Editing a minibinder against an AbiEii/AbiGii family nucleotidyl transferase

The target is a bacterial nucleotidyl transferase of the AbiEii/AbiGii toxin family, possibly just one domain of it. Its site is mostly helical, mixing hydrophobic and charged side chains. All structures here are computer models, and the binding effects are predicted from them, not measured.

Target sequence: MTNLERHEIFEIEVLEKLKKSGLLEPLVFGGGTMLRLCHELPRYSVDLDFWFIKTVEEDAHFSRLCQALAEHYEITDAATKYHTLLCEIRSPHYPRRLKIEIRRELEQETRDYYNRNRFTFLLDKLRFVDYAG

Starting binder, 66 residues: SRRRQVRLLLSLAQDLVRDLLRQFPDSPEIKQLAADFYEEIGQAPPGQEVAVMKKYLRALEEVVFR

Structure prediction before any mutation:
Amino acid sequence: MTNLERHEIFEIEVLEKLKKSGLLEPLVFGGGTMLRLCHELPRYSVDLDFWFIKTVEEDAHFSRLCQALAEHYEITDAATKYHTLLCEIRSPHYPRRLKIEIRRELEQETRDYYNRNRFTFLLDKLRFVDYAG
Amino acid sequence: SRRRQVRLLLSLAQDLVRDLLRQFPDSPEIKQLAADFYEEIGQAPPGQEVAVMKKYLRALEEVVFR
């Protein structure tokens, strides 16, 4: 199994933990749409990118997210910036660090933007599990 | 494991379908695709869940963004 394939598994593992903890509830996937426009082999993402779509205490939510990840992973970077929230983690079971980025500002148009990102993410990961299996 | 990966992706796909039904309550096409997805995914033998998800997600995407 390649380092890129192991990284995809790391992303899925982290995502599963966040979903089970309810930490994905106010978030929507960002960043992934371009890869599906190609007829190429499955592409491997490097980061998990999100936007807030619900009104929550953003810094408090991010703190809970980081705390939940710290139960399983080493936090190698954490930043609360004006427009973004960043957490970077490491696991001895995976070859690369994983960056989780959440954008505070909603520059998106509408549900079309969110729906495109969700379709893109799911279809890319489904192609990965199909190809890797 | 692959089973856990598929289970997560299925959970996210079901969330998306539920949200699409809420977003497009008057779309008979989306209603039909959602119903067919729920039926076929519930009957999918082991190893076929990924193919079922890909089939219906592509069909739903086409309807949503036509």
């Amino acid at each position: 199994m390649t380092n890129l394939e192991r990284h995809e598994i790391f992303e899925i593992e982290v995502l599963e933990k966040l979903k089970k903890s309810g930490l994905l509830e106010p978030l929507v996937f960002g960043g992934g749409t371009m890869l599906r426009l190609c007829h190429e082999l499955p592409r491997y993402s490097v980061d998990l990118d999100f936007w807030f779509i619900k009104t929550v205490e953003e810094d408090a939510h991010f703190s809970r997210l980081c705390q939940a990840l710290a139960e399983h992973y080493e936090i190698t970077d954490a930043a609360t910036k004006y427009h973004t929230l960043l957490c970077e983690i490491r696991s001895p079971h995976y070859p690369r660090r994983l960056k989780i980025e959440i954008r505070r500002e909603l520059e998106q148009e509408t549900r079309d933007y969110y729906n495109r990102n969700r379709f893109t993410f799911l279809l890319d990961k489904l192609r990965f599990v199909d190809y890797a299996g | 494991s692959r089973r856990r990966q598929v289970r997560l992706l299925l959970s996210l796909a079901q969330d998306l379908v539920r949200d699409l039904l809420r977003q497009f309550p008057d779309s008979p096409e989306i209603k039909q695709l959602a119903a067919d997805f729920y039926e076929e995914i519930g009957q999918a033998p082991p190893g076929q869940e990924v193919a079922v998800m890909k089939k219906y997600l592509r069909a739903l995407e086409e309807v949503v963004f036509r």

The binder meets the site with its first and third helices. Every edit is made in the binder, and each step is compared with the current lead, initially the starting design.

1. Which way does affinity move with leucine 9 to alanine, leucine 20 to asparagine and phenylalanine 65 to methionine? Prediction: sharply downward. In the lead, Leu9 rests against target Lys125, Leu126 and Val129, while Leu20 and Phe65 meet target Phe119. The variant has no reliable placement. Lost hydrophobic bulk is a plausible cause, though no edit can be singled out.

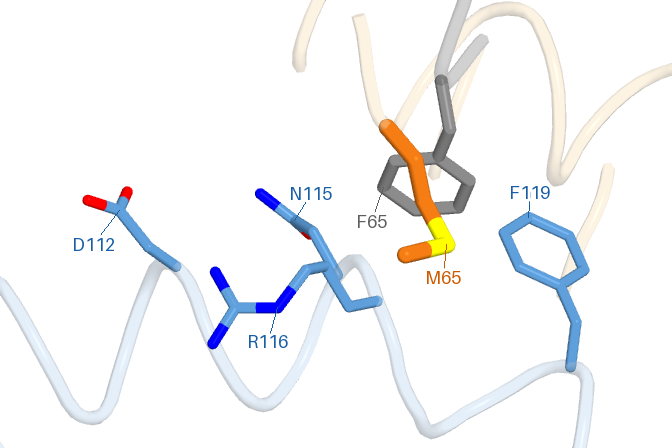
Phenylalanine 65 to methionine near target Asp112, Asn115, Arg116 and Phe119, with the old side chain gray, the new one orange and target residues blue. Throughout, dashed lines are the polar contacts of just the one model drawn; the discussion ignores those that don't recur across predictions.

2. Keep, cut or indifferent: arginine 7 to isoleucine, leucine 9 to phenylalanine and leucine 12 to tyrosine? Prediction: cut; binding worsens. Position 7 stays off the target. Phe9 adds target Ile12, which binder Leu8 loses, and Tyr12 adds target Leu24 and Phe29 to Lys19 and Leu122. The rings reach farther but may fit less well.

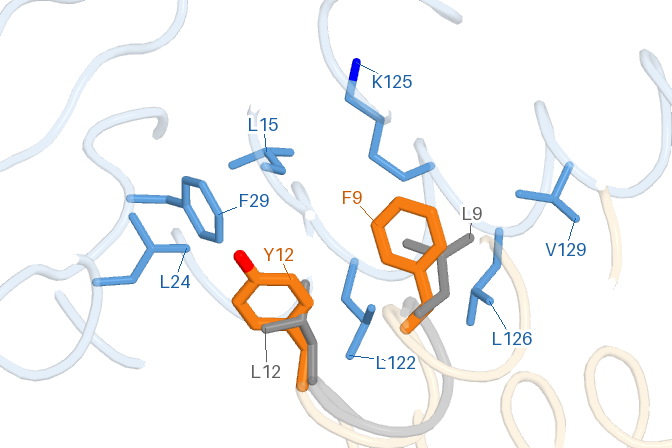
Leucine 9 to phenylalanine and leucine 12 to tyrosine among target Leu24, Phe29, Leu122 and Leu126.

3. With arginine 7 to methionine, does the binder become less sticky? Prediction: no, about equally sticky. Neither side chain makes lasting contact from this first-helix position, which probably explains the indifference. The lead stands.

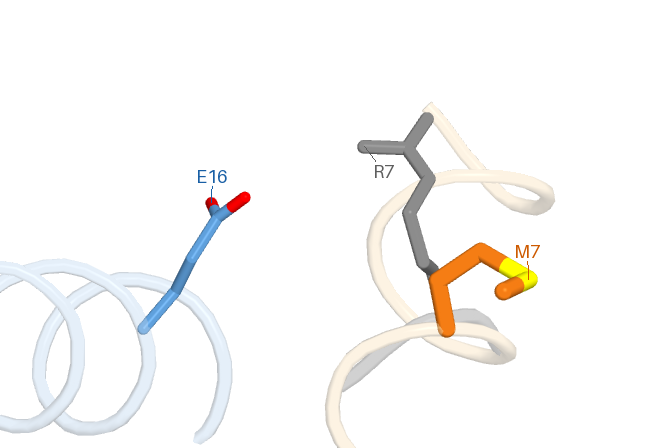
Arginine 7 to methionine, shown with target Glu16.

4. How does leucine 8 to threonine look? Prediction: promising; binding improves, and this becomes the current lead. Leu8 touches target Ile12, Leu15, Glu16 and Lys19. Thr8 retains Ile12 and Glu16, and binder Arg4 now nestles against Glu16 too. A small, partly polar residue may suit this border between greasy and charged surfaces.

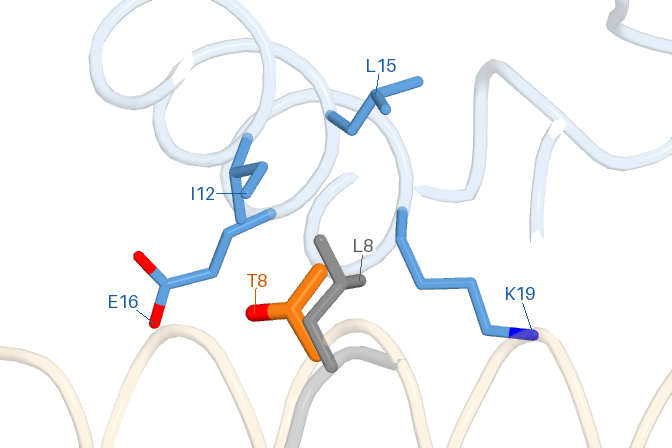
Leucine 8 to threonine beside target Ile12, Leu15, Glu16 and Lys19.

5. Where does leucine 9 to threonine send affinity? Prediction: far downward. Thr9 still meets target Lys125 and Leu126, but binder Arg4 loses its salt bridge to target Glu16, and binder Gln5 leaves target Ile12. Leucine's longer hydrophobic side chain probably helps seat this end of the first helix.

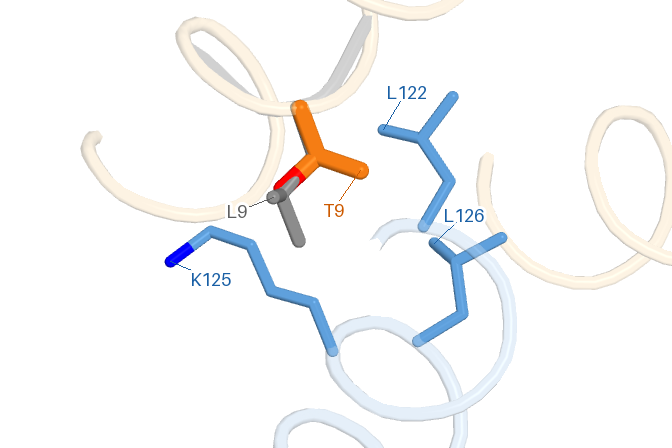
Leucine 9 to threonine near target Leu122, Lys125 and Leu126, with the old binder laid onto the new pose.

6. What is the call on leucine 9 to glutamine, leucine 12 to phenylalanine and glutamate 61 to isoleucine? Prediction: cut; binding worsens greatly. In the lead, Leu12 sits among target Leu15, Phe29 and Leu122, and Glu61 lies against target Phe119. The variant cannot be placed with confidence. A polar residue at 9 is a suspect after step 5, but it is not isolated here.

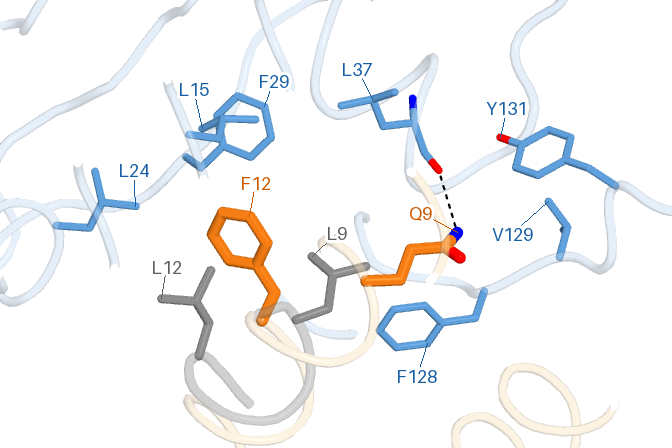
Leucine 12 to phenylalanine and leucine 9 to glutamine, shown with target Leu15, Phe29, Phe128 and Val129.

7. Does leucine 12 to glutamate make the binder less sticky? Prediction: yes, much less. Of Leu12's target partners Leu15, Phe29 and Leu122, glutamate keeps only Leu122. Binder Arg4 and Gln5 lose their holds as well. Putting a charge into this hydrophobic patch is probably costly.

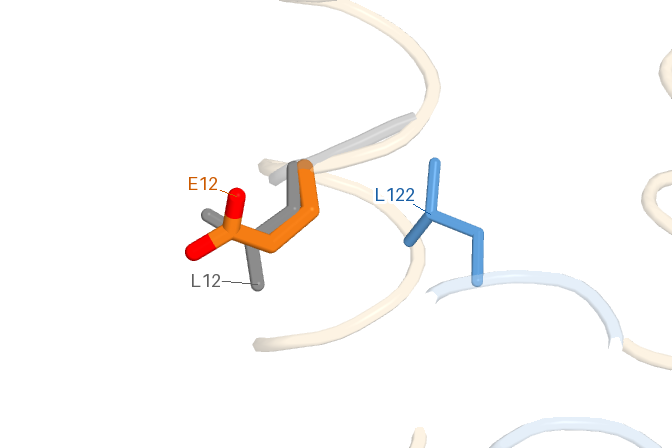
Leucine 12 to glutamate beside target Leu122, with the old binder laid onto the new pose.

8. How does leucine 60 to glutamine look? Prediction: very poor; binding deteriorates steeply. Leu60, in the third helix, leans on target Phe119, whereas the glutamine variant finds no dependable binding position. An amide likely makes a poor cover for that ring, and it may also unsettle the binder's own core.

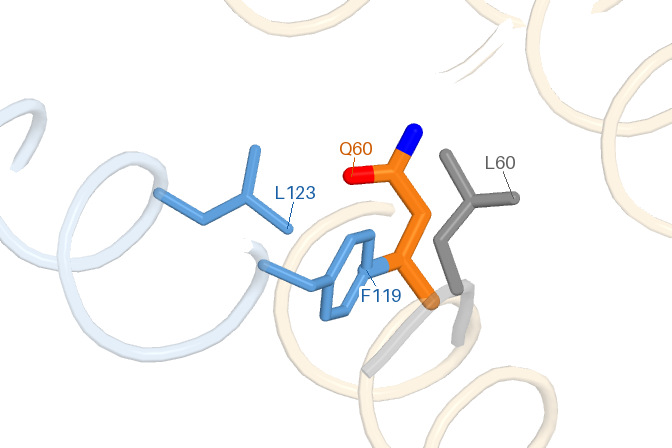
Leucine 60 to glutamine near target Phe119 and Leu123.

9. Which way does affinity move with alanine 13 to threonine, glutamate 49 to lysine and glutamate 62 to alanine? Prediction: upward, and all three join the current lead. Position 13 only grazes target Leu122 before and after, while 49 and 62 have no lasting contact. Binder Leu9 picks up target Val129, and binder Lys54 picks up target Leu123. The edited residues' own contacts do not explain the gain.

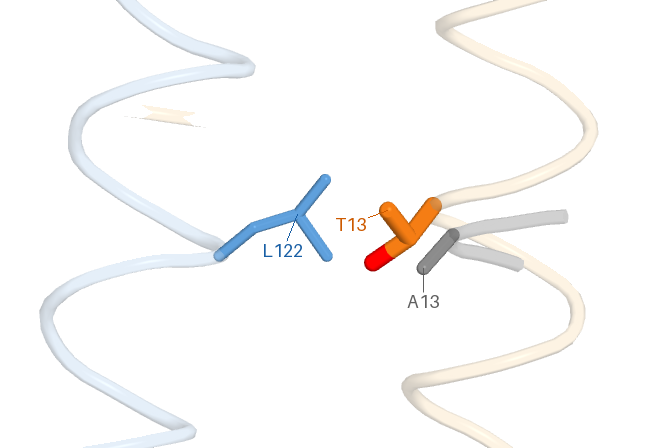
Alanine 13 to threonine beside target Leu122.

10. Keep, cut or indifferent: arginine 2 to leucine with leucine 60 to lysine? Prediction: cut; binding is far worse. Arg2 hydrogen-bonds to the backbone of target Val129 and pairs with target Asp130. Leu2 trades these for nonpolar contact with target Val129 and Ala132. Lys60 still meets target Phe119 but brings a charge to it. Either edit could be responsible.

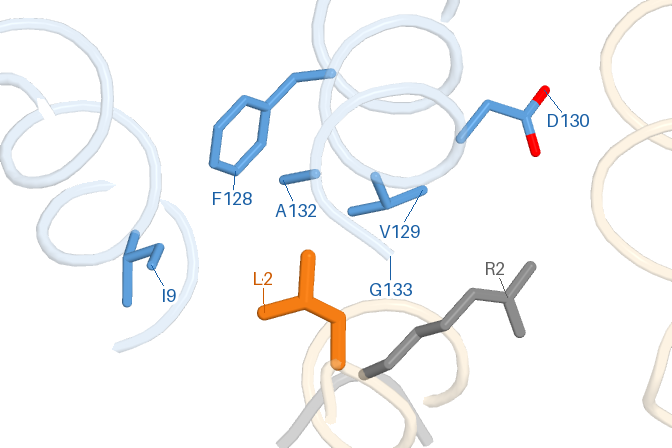
Arginine 2 to leucine near target Val129, Asp130 and Ala132.

11. Is the binder less sticky with arginine 2 to aspartate and glutamate 61 to leucine? Prediction: yes, by a wide margin. Asp2 gives up arginine's bonds to target Val129 and Asp130, while Leu61 touches target Phe119 just as glutamate does. Reversing the charge near Asp130 is the likelier cause, though it is not tested alone.

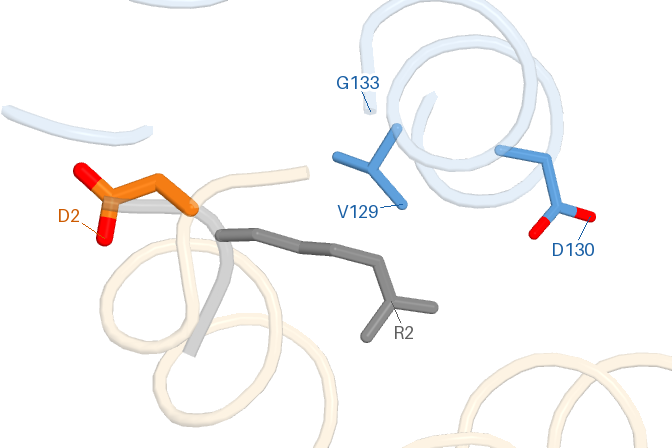
Arginine 2 to aspartate, shown with target Val129, Asp130 and Gly133.

12. How do valine 6 to methionine, threonine 8 to arginine and glutamate 61 to tryptophan look? Prediction: very poor; binding falls heavily. The binder shifts, breaking the salt bridges of its Arg2 and Arg4. Arg8 leaves target Ile12, Leu15 and Glu16 to brush Leu37, Glu40 and Leu41. Met6 loses valine's faint touch on target Val129, and Trp61 adds target Leu123. Arginine may be too long for position 8.

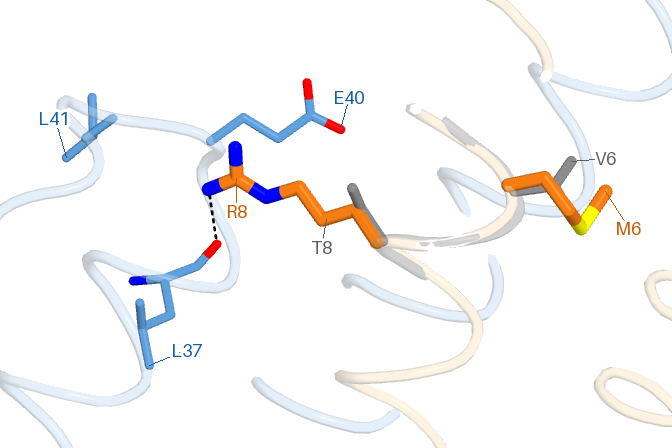
Threonine 8 to arginine and valine 6 to methionine, with target Leu37, Glu40 and Leu41 drawn and the old binder laid onto the new pose.

13. Where do leucine 16 to glycine and glutamate 61 to tryptophan send affinity? Prediction: steeply downward. Leu16 lies against target Arg118, Phe119 and Leu122, but glycine merely skims Arg118. Trp61 adds target Arg116, while binder Phe65 loses target Phe119. Glycine probably leaves a gap and loosens the first helix, and tryptophan may crowd its neighbor.

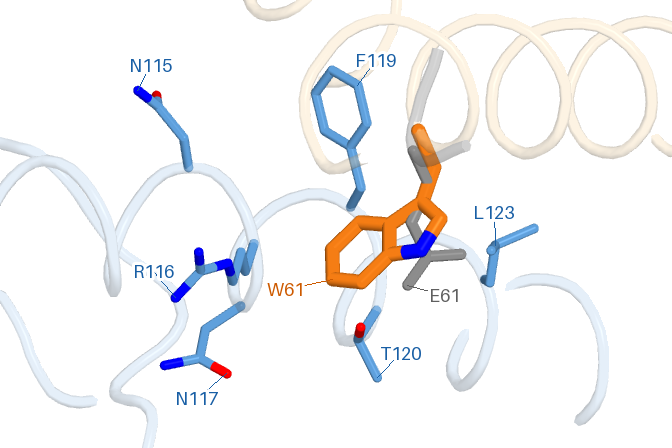
Glutamate 61 to tryptophan near target Arg116, Phe119 and Leu123.

14. What is the call on serine 11 to arginine, leucine 12 to asparagine and leucine 16 to phenylalanine? Prediction: cut; binding drops greatly. Arg11 loses serine's light touch on target Lys19. Asn12 leaves target Leu15 and only skims Arg118 and Leu122. Phe16 keeps leucine's partners and adds target Asn115. As in step 7, a polar residue at 12 may be the problem.

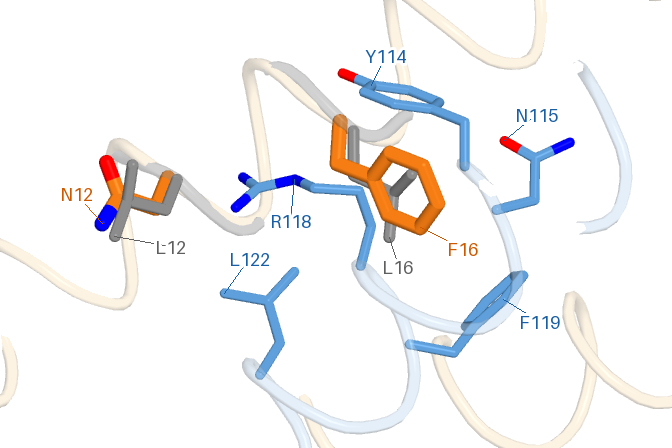
Leucine 16 to phenylalanine and leucine 12 to asparagine near target Arg118, Phe119 and Leu122, with the old binder laid onto the new pose.

15. Do threonine 8 to glutamate, methionine 53 to tyrosine and lysine 54 to methionine make the binder less sticky? Prediction: yes, far less. Glu8 loses threonine's contacts, perhaps repelled by target Glu16. Tyr53 hardly reaches target Leu126, which Met53 rests on. Met54 gives up lysine's salt bridge to target Asp130 but adds target Arg127. The blame cannot be divided from this step alone.

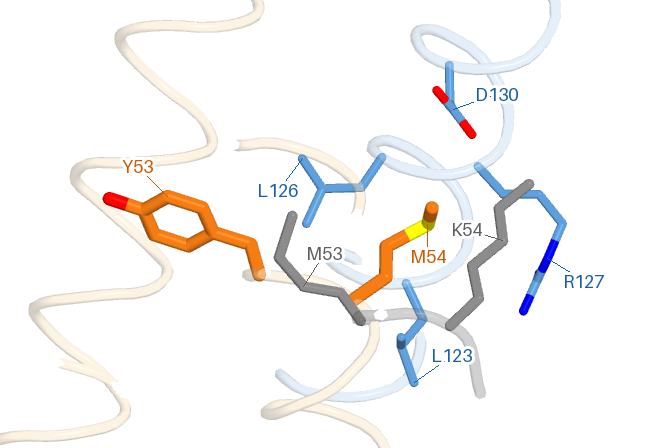
Lysine 54 to methionine and methionine 53 to tyrosine near target Leu123, Leu126, Arg127 and Asp130.

16. How do valine 6 to glutamine and lysine 54 to methionine look? Prediction: promising; binding improves, and both enter the current lead. Position 6 grazes target Val129 either way. Met54 drops the bridge to target Asp130, keeps target Leu123 and Leu126, and adds target Arg127. An uncharged chain may suit these leucines and the positive arginine, although Gln6 could contribute. This suggests that step 15 suffers from its other edits.

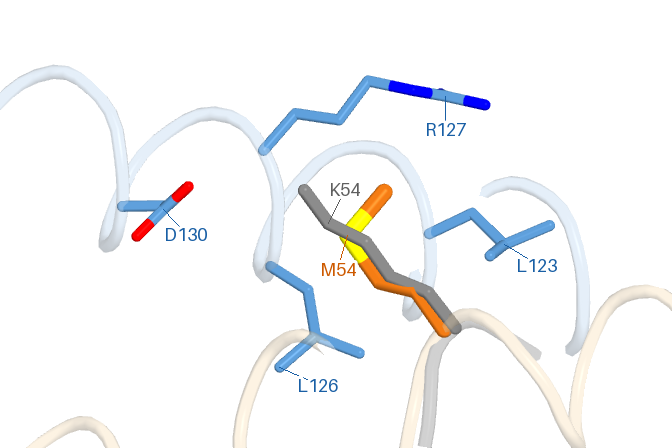
Lysine 54 to methionine among target Leu123, Leu126, Arg127 and Asp130.

17. Which way does affinity move with leucine 9 to phenylalanine, threonine 13 to glycine and leucine 20 to phenylalanine? Prediction: far downward. In the lead, Leu9 fits among target Ile12, Lys125, Leu126 and Val129, Thr13 brushes target Leu122, and Leu20 meets target Phe119. No trustworthy complex emerges for the variant. Oversized rings, a helix-weakening glycine or both could be at fault.

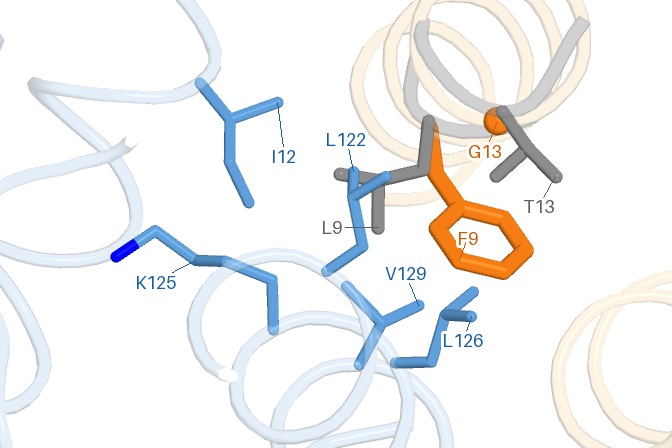
Leucine 9 to phenylalanine and threonine 13 to glycine near target Ile12, Leu122 and Leu126, with the variant laid onto the earlier design's pose.

The best design is the lead from step 16, carrying Gln6, Thr8, Thr13, Lys49, Met54 and Ala62. It is predicted to bind far better than the start, and its interface is modelled with confidence.

Final sequence: SRRRQQRTLLSLTQDLVRDLLRQFPDSPEIKQLAADFYEEIGQAPPGQKVAVMMKYLRALEAVVFR

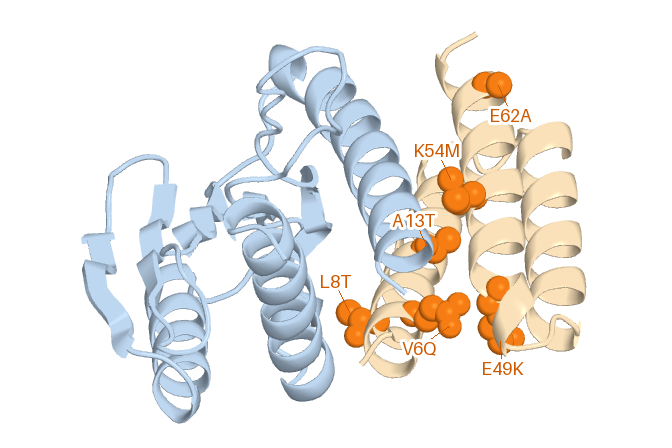
The whole final complex, with the target pale blue, the binder pale orange and side chains that differ from the start as orange spheres.

For this target, the predictions favor hydrophobic cover over its Phe119, Leu122, Leu123 and Leu126. Binder leucines 9, 12, 16, 20, 57 and 60, methionines 53 and 54, and Phe65 supply it, though Leu57 is never varied. The evidence is clearest at 9, 12 and 60, where a single polar or charged replacement sharply lowers predicted binding.

At the rim, the predictions favor a small threonine at binder position 8. The best model also keeps salt bridges from binder Arg2, Arg4, Asp15 and Asp19 to target Asp130, Glu16, Lys19 and Arg118, respectively. They weigh against polar side chains in the hydrophobic center and, less firmly because those edits come in groups, against glycine in the first helix, larger aromatic replacements, a charge at 8 and the loss of Arg2.